Improving a minibinder against guanylate kinase

The surface that this minibinder covers on guanylate kinase, from an Actinomycetota bacterium, has two main parts. On one side, short strands and the turn between them offer aromatic rings and exposed backbone. On the other, a helix presents aliphatic side chains among charged ones, and further charged and polar residues line the rim.

Target sequence: MSAKLVVLAGPSGVGKGTVVRELVRQKPQVFLSVSVTTRKPRPEESHDDHYIFLNEQEFENEVQKGNLLEHAQFAGYMYGTPRKPVEERIKNDQTVVLEIDLQGARQIKKSMPEAFLVLLKPPSIEELKRRLIERGTEKPEELELRLKVAMGELEAEKEFDAVVINEDVQSAVGQLITLLHLK

Starting binder, 67 residues: QLLTEDEKEDLFPLTVQAFLIENGLDNSALNFKKRTKLRDELLSKPFTSPKEFIKAAKEILEEARKQ

This is the structural model for those sequences.
């Protein structure tokens, strides 16, 4: 069975972006949806390659027009999935991957129940904590909040069709290729 | 001694996410206009610790949710 729409969710620090970029590198027939966001671009980020950057009013306009498949708040900013590119790729029988959070995944499941939902998990909570510390989460209260959010997201495992443990990027990508029946 | 604006800006979105999880709410519970207003209100106030900020933010979020 080939899934046309795939949702990859997982907590901050699990390595979701790295896994999805390597998946697309190995399987260029897969389309990775480019999210819209209200976050300011970082110096290393380019337009349409990482995100489509909107101000808050522009983002609200897209919501009101029904131009987003899902949208969610994350780290103080809004993120959303443009509807048109996703629908166009699905019509052309191309596999589409959405890299989104738990709240977005729930929206997709409700509106498109045929979507295949994958939860990317760390090998353990201790490993996730170590990765967050390495990324420079220096304040104990901030780390505690990040872990609480991550644990809440991992508790939603039953809402997903499959789980992939990210011990290393190549192993996680191999599991995804198998799960999605990619050639 | 006081939290900087940057420190408050980092703490606010995490506090919102934790609040939603603690109360079994999804992101639609607070639209981003209301969220932005609450963020700006908290950024304008002095706080001496992250714990103090988080407590104040959760109280304001709870009051906003009831409206």
């Amino acid at each position: 069975m080939s899934a046309k729409l795939v949702v990859l969710a997982g907590p901050s620090g699990v390595g979701k972006g790295t896994v999805v970029r390597e998946l697309v590198r190995q399987k260029p027939q897969v389309f990775l949806s480019v999210s819209v966001t209200t976050r300011k671009p970082r110096p290393e980020e380019s337009h349409d390659d990482h995100y489509i950057f909107l101000n808050e009013q522009e983002f609200e306009n897209e919501v009101q027009k029904g131009n987003l498949l899902e949208h969610a708040q994350f780290a103080g900013y809004m993120y959303g999935t443009p509807r048109k590119p996703v629908e166009e790729r699905i019509k052309n029988d191309q596999t589409v991957v959405l890299e989104i959070d738990l709240q977005g995944a729930r929206q997709i499941k409700k509106s498109m129940p045929e979507a295949f939902l994958v939860l990317l998990k760390p090998p353990s909570i201790e490993e996730l904590k170590r990765r967050l510390i390495e990324r420079g989460t220096e304040k104990p209260e901030e780390l505690e909040l990040r872990l609480k959010v991550a644990m809440g997201e991992l508790e939603a495992e039953k809402e997903f069709d499959a789980v992939v443990i990210n011990e290393d990027v190549q192993s996680a990508v191999g599991q995804l290729i198998t799960l999605l029946h990619l050639k | 001694q006081l939290l900087t604006e940057d420190e408050k800006e980092d703490l606010f979105p995490l506090t919102v996410q934790a609040f939603l999880i603690e109360n079994g709410l999804d992101n639609s519970a607070l639209n981003f206009k209301k969220r932005t207003k609450l963020r700006d209100e908290l950024l304008s106030k002095p706080f001496t610790s992250p714990k103090e900020f988080i407590k104040a933010a959760k109280e304001i979020l709870e009051e906003a949710r009831k409206q």

Every structure and binding outcome described here comes from prediction, and none has been measured. Each candidate is made from the running best and compared with it. At first this is the starting design, which cannot be placed on the target with confidence.

The first candidate carries Q17E, turning an amide in binder helix 1 into an acid of similar shape. Q17 has no reliable contacts to compare against. Predicted affinity holds about level, and the placement stays uncertain, so the starting design remains the running best.

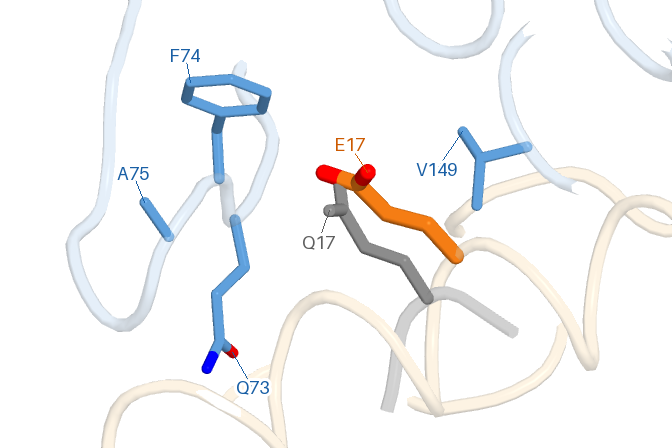
Q17E is shown near target Q73, F74, A75 and V149, with the old side chain in gray, the new one in orange and target residues in blue. Only one of the repeated predictions is pictured each time, with dashes for its possible hydrogen bonds; the discussion ignores those that don't recur across predictions.

P13L+Q17Y puts larger side chains at two helix 1 positions, neither with an established partner. Predicted affinity falls, and the pair is dropped. Leucine usually suits a helix better than proline, but without a trustworthy complex the result has no structural explanation.

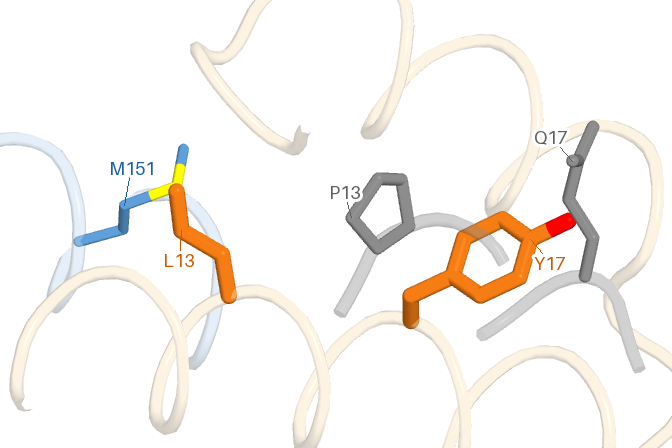
P13L+Q17Y is shown near target M151, with the old binder laid onto the new pose.

E7L+T36V replaces an acid in helix 1 and a threonine in helix 2, both without known contacts, with hydrophobic residues. The result is a fall in predicted affinity. The binder still finds no definite position, and neither mutation is kept.

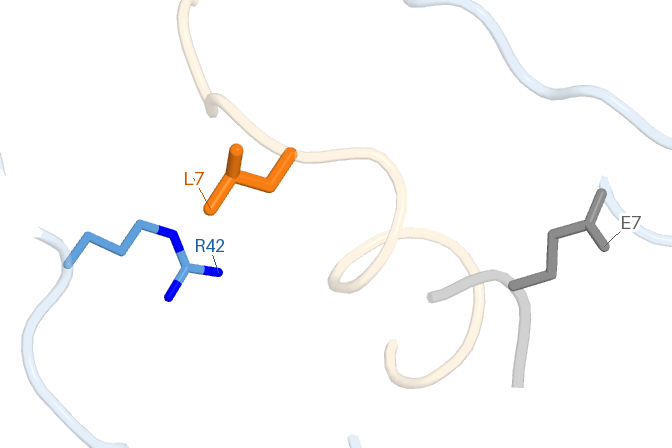
E7L is shown near target R42, with the old binder laid onto the new pose.

Q17I+N27L exchanges two amides, in helix 1 and the following loop, for aliphatic side chains. Their original partners are likewise unknown. Predicted affinity falls here too. The added hydrophobic surface does not settle the binder on the target, and the starting design stays.

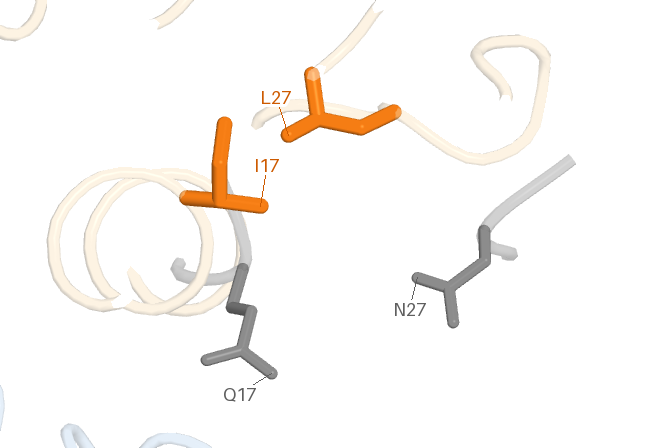
Q17I+N27L is shown with the old binder laid onto the new pose and no target residue near enough to draw.

R35Q+P50Q introduces glutamine in helices 2 and 3, replacing an arginine and a proline with no assignable contacts. Predicted affinity rises sharply, and the binder now has a well-defined placement. Its Q35 rests against target A75 and hydrogen bonds to that residue's backbone, while Q50 lies against target K139 and bonds to the backbone of E142. The amides plausibly anchor the binder on both sides of the site, although their contributions cannot be separated. This becomes the running best.

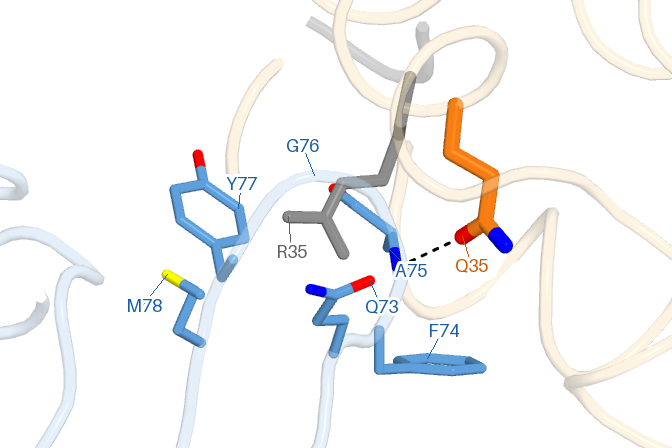
R35Q is shown with target Q73, F74, A75, G76, Y77 and M78.

E9K reverses the charge of a helix 1 residue that forms a salt bridge with target K40. Predicted affinity falls steeply. K9 finds no lasting partner, binder D10 loses its salt bridge to target R42, and binder F12 and V16 lose packing on target A75 and F74, respectively. New contacts with target G76 and Q103 do not compensate. A lysine facing this basic loop is probably repelled, shifting the helix, and E9 stays.

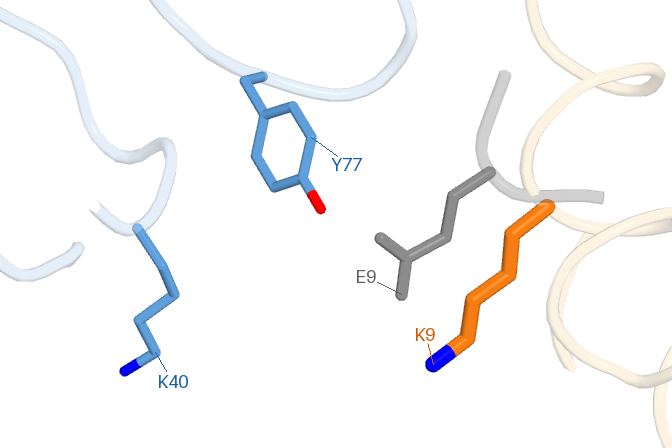
E9K is shown with target K40 and Y77.

In E7K+N27Y, the original E7 only grazes target K139, whereas loop residue N27 hydrogen bonds to the backbone of target Q73 and leans on F74. A large fall in predicted affinity follows, and the binder can no longer be placed reliably. Tyrosine may be too bulky to replace the small amide, but the charge reversal could also matter. Both are discarded.

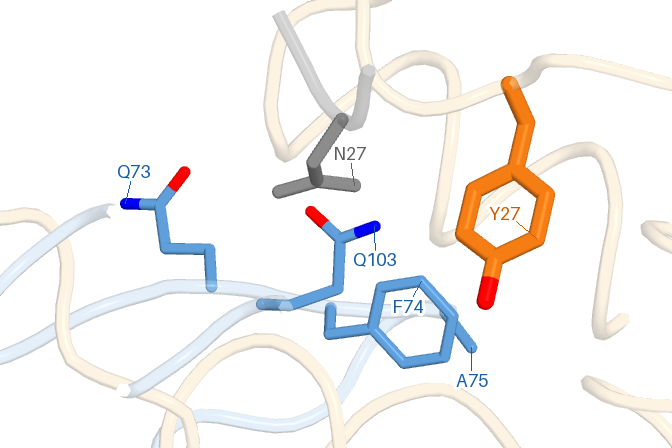
N27Y is shown with target Q73, F74, A75 and Q103, with the variant laid onto the earlier design's pose.

P13A+T36K changes a helix 1 proline lying against target A75 and Y77, and a helix 2 threonine that just reaches target G76. Predicted affinity rises. A13 sits against target F74, and K36 lies along target E56 and forms a salt bridge with it. Binder E9 also switches its salt bridge from target K40 to R42, and gains packing and a hydrogen bond with Y77. The new charge pair, a more regular helix 1, or both may be responsible. Both mutations join the running best.

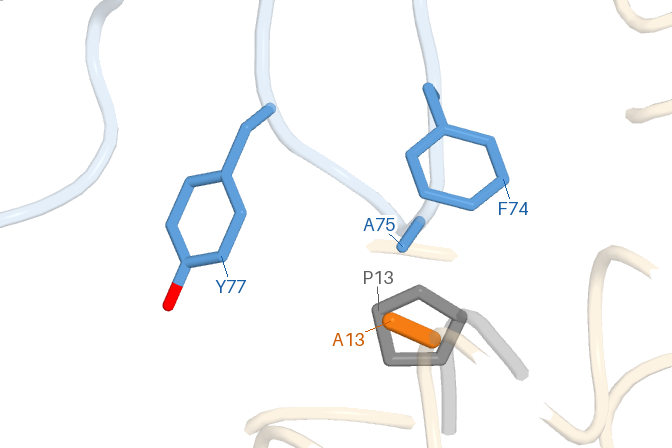
P13A is shown with target F74, A75 and Y77.

L11F+L14F enlarges two helix 1 leucines that face the target helix, where L11 touches E142 and L14 touches L145 and R146. Predicted affinity falls a long way. F11 still meets target E142, but F14 leaves L145 and contacts target S12 and R146. Binder V16 comes away from target F74 and A75, and binder I21 from target G152. The rings seem to prop helix 1 out of its seat, so the leucines remain.

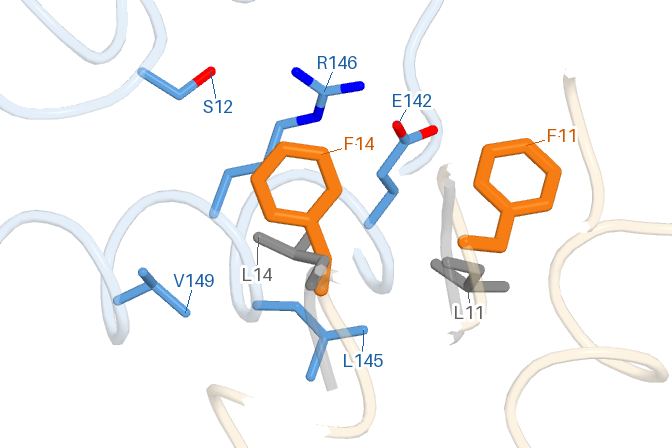
L11F+L14F is shown with target S12, E142, L145, R146 and V149.

L30Y alters a binder loop residue whose backbone hydrogen bonds to target Q73. Predicted affinity falls, and the mutation is set aside. Y30 holds no consistent contact, binder N27 loses its packing on Q73, and binder R39 loses a bond to the backbone of target A75, although some new contacts form elsewhere. A side chain can influence a bond made by the backbone, perhaps here by changing the shape of the loop.

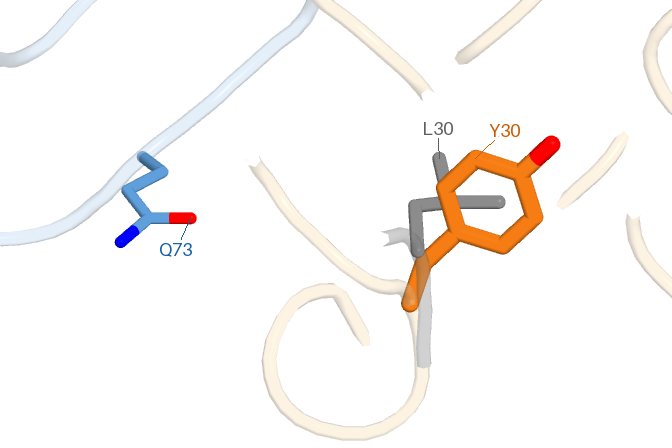
L30Y is shown with target Q73.

A13L+E22D enlarges the alanine beside target F74 and shortens the helix 1 acid paired with target K148. Predicted affinity is essentially unchanged. L13 reaches target Y77 as well as F74, and D22 keeps the salt bridge, but binder N27 and L30 lose backbone hydrogen bonds to target Q73. Gains and losses may cancel, and the running best is left as it is.

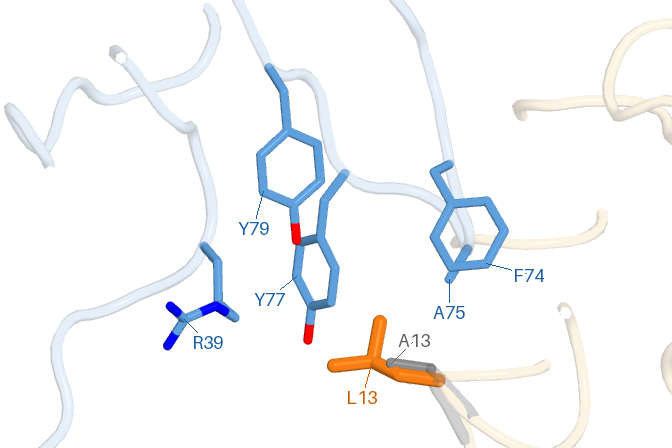
A13L is shown with target R39, F74, A75, Y77 and Y79.

Q17Y+I54P changes a glutamine lying between target F74 and V149, and a helix 3 isoleucine resting on target L145. There is a steep fall in predicted affinity, with no dependable complex left to inspect. Proline lacks the backbone hydrogen needed within a helix and may distort helix 3, while tyrosine may crowd the interface. Neither is carried forward.

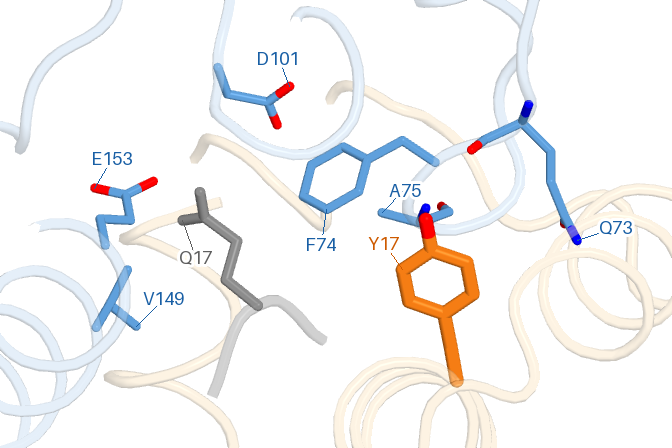
Q17Y is shown with target Q73, F74, A75, D101, V149 and E153, with the variant laid onto the earlier design's pose.

L14D+Q35Y replaces the leucine against target L145 and R146, along with the glutamine that bonds to target Q73 and the backbone of A75 and G76. Predicted affinity falls sharply. D14 gains a salt bridge with target R146 but sits close to the negative charge of E142. Y35 keeps the bonds to the backbone and loses the one to Q73. Charge repulsion and the cost of stripping water from an acid are likely contributors, though the tyrosine may share the blame. The pair is rejected.

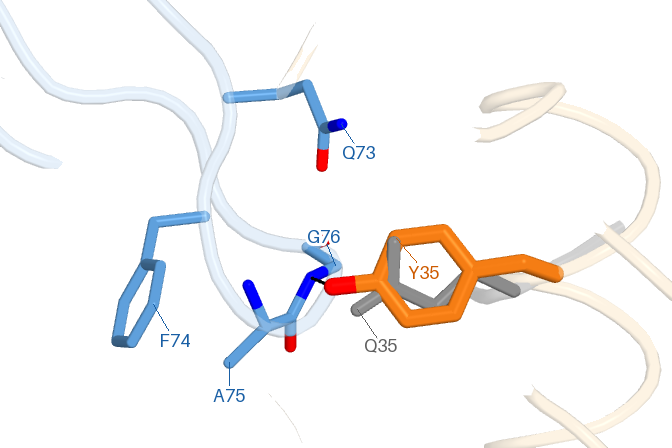
Q35Y is shown with target Q73, F74, A75 and G76.

L30F+Q35E revisits two binder residues that bond to target Q73, with Q35 also holding the turn at A75 and G76. Predicted affinity stays about the same. F30 and E35 preserve those contacts, although a little packing is lost along helix 1. Glutamate's resemblance to glutamine may explain its acceptance, and the comparison with L30Y hints that the hydroxyl, more than the ring, is the difficulty there. The running best keeps L30 and Q35.

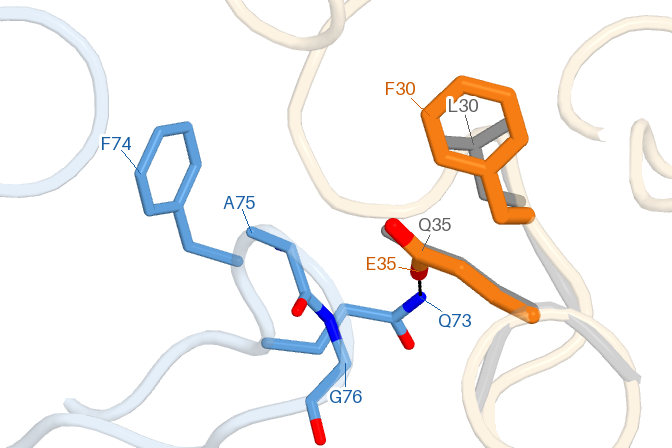
L30F+Q35E is shown with target Q73, F74, A75 and G76.

L14E+L20D puts acids in place of two helix 1 leucines, one against target L145 and R146 and the other only brushing Q103. Predicted affinity falls by a wide margin, and both leucines are retained. Like D14, E14 pairs with target R146 while approaching E142, and binder N27 loses its hold on target Q73. Both acids at position 14 come with a second mutation, but together they suggest that a salt bridge is a poor substitute for leucine here.

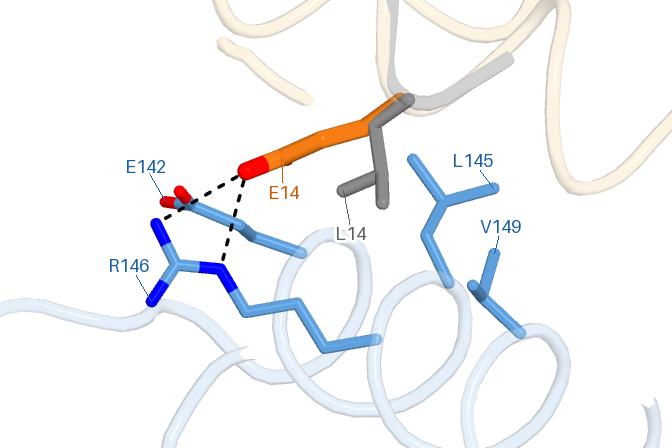
L14E is shown with target E142, L145, R146 and V149.

A18V adds two methyl groups to a helix 1 alanine that touches target L145. Predicted affinity rises. V18 keeps that contact and also reaches target K148, probably filling space beside the hydrocarbon part of the lysine. Binder E22 gives up its packing on K148, binder E9 loses its salt bridge to target R42, and binder D10 moves near the like-charged target E142. Despite these apparent costs, the single mutation gives a net gain and enters the running best.

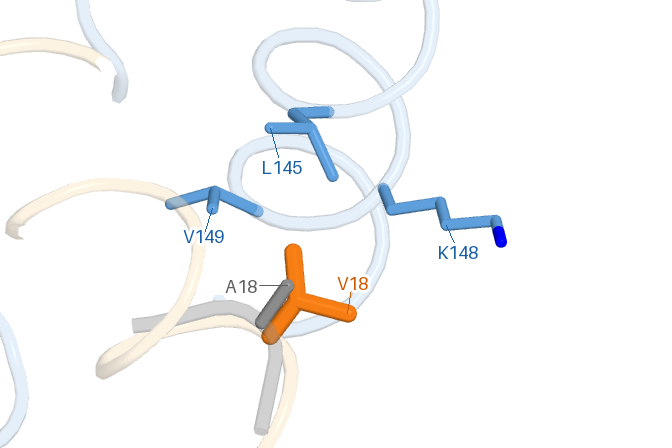
A18V is shown with target L145, K148 and V149.

A13T+L43V places beta-branched residues at the alanine against target F74 and at a helix 2 leucine in marginal contact with target Y77. Predicted affinity falls. T13 touches target F74 and A75, V43 has no persistent partner, and binder Q35 loses its hydrogen bonds to target Q73 and G76. Either mutation might disturb how the helices meet the turn, and neither is adopted.

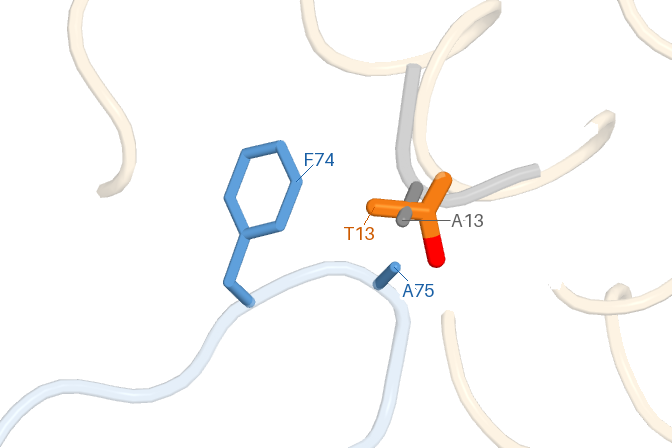
A13T is shown with target F74 and A75.

V16I+K51N extends the helix 1 valine that sits on target F74 and A75, and replaces a helix 3 lysine that scarcely reaches target E141. The outcome is a fall in predicted affinity. N51 lies against E141 and hydrogen bonds to it, but I16 retains only A75, and binder N27 loses contacts with target Q73 and F74. The loosening at the strand appears to outweigh the new bond at the rim, and the pair is dropped.

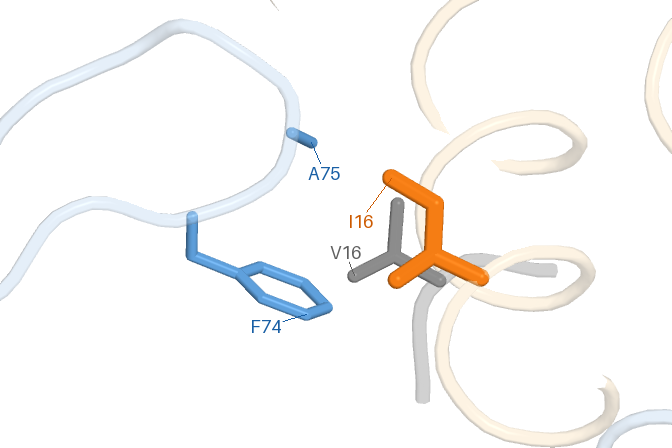
V16I is shown with target F74 and A75.

The best design overall is P13A+A18V+R35Q+T36K+P50Q, with a confidently modelled interface and a predicted affinity far above that of the starting binder.

Final sequence: QLLTEDEKEDLFALTVQVFLIENGLDNSALNFKKQKKLRDELLSKPFTSQKEFIKAAKEILEEARKQ

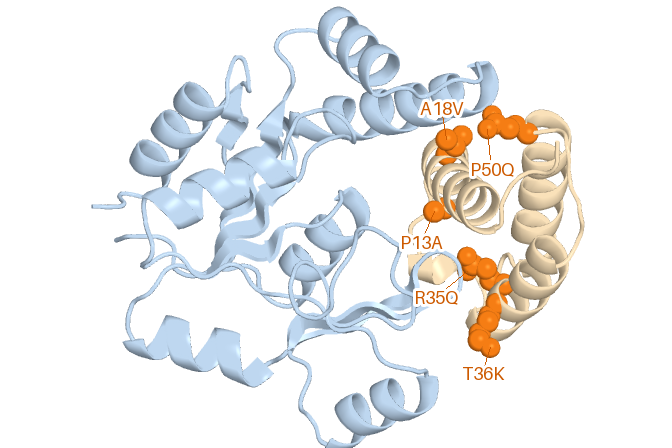
The whole final complex is shown with the target in pale blue, the binder in pale orange and the side chains that differ from the start as orange spheres.

The predictions favor a binder whose first helix fits between the target's strands and helix using small to medium side chains. Binder A13, V16 and Q17 meet target F74, while binder L14, V18 and I21 cover the stretch from target L145 to G152, supported by I54 from helix 3. Valine at position 18 is the only gain traced to a single mutation. Position 14 does best as leucine, and position 13 accepts alanine or, in the pairing with E22D, leucine.

Around this core, the predictions favor polar groups that reach the target's backbone: asparagine at binder position 27, glutamine or glutamate at 35, and glutamine at 50. They also favor complementary charges at the rim, with binder E9 and D10 facing target K40 and R42, binder E22 facing target K148, and binder K36 facing target E56.

The clearest things to avoid are a positive charge at binder position 9 and tyrosine at 30. Paired mutations also argue, less directly, against aromatic rings at 11, 14, 17 and 27, acids at 14, and proline at 54. A new salt bridge or hydrogen bond does not raise predicted affinity in these candidates when it comes with a looser hold on the target from Q73 to G76.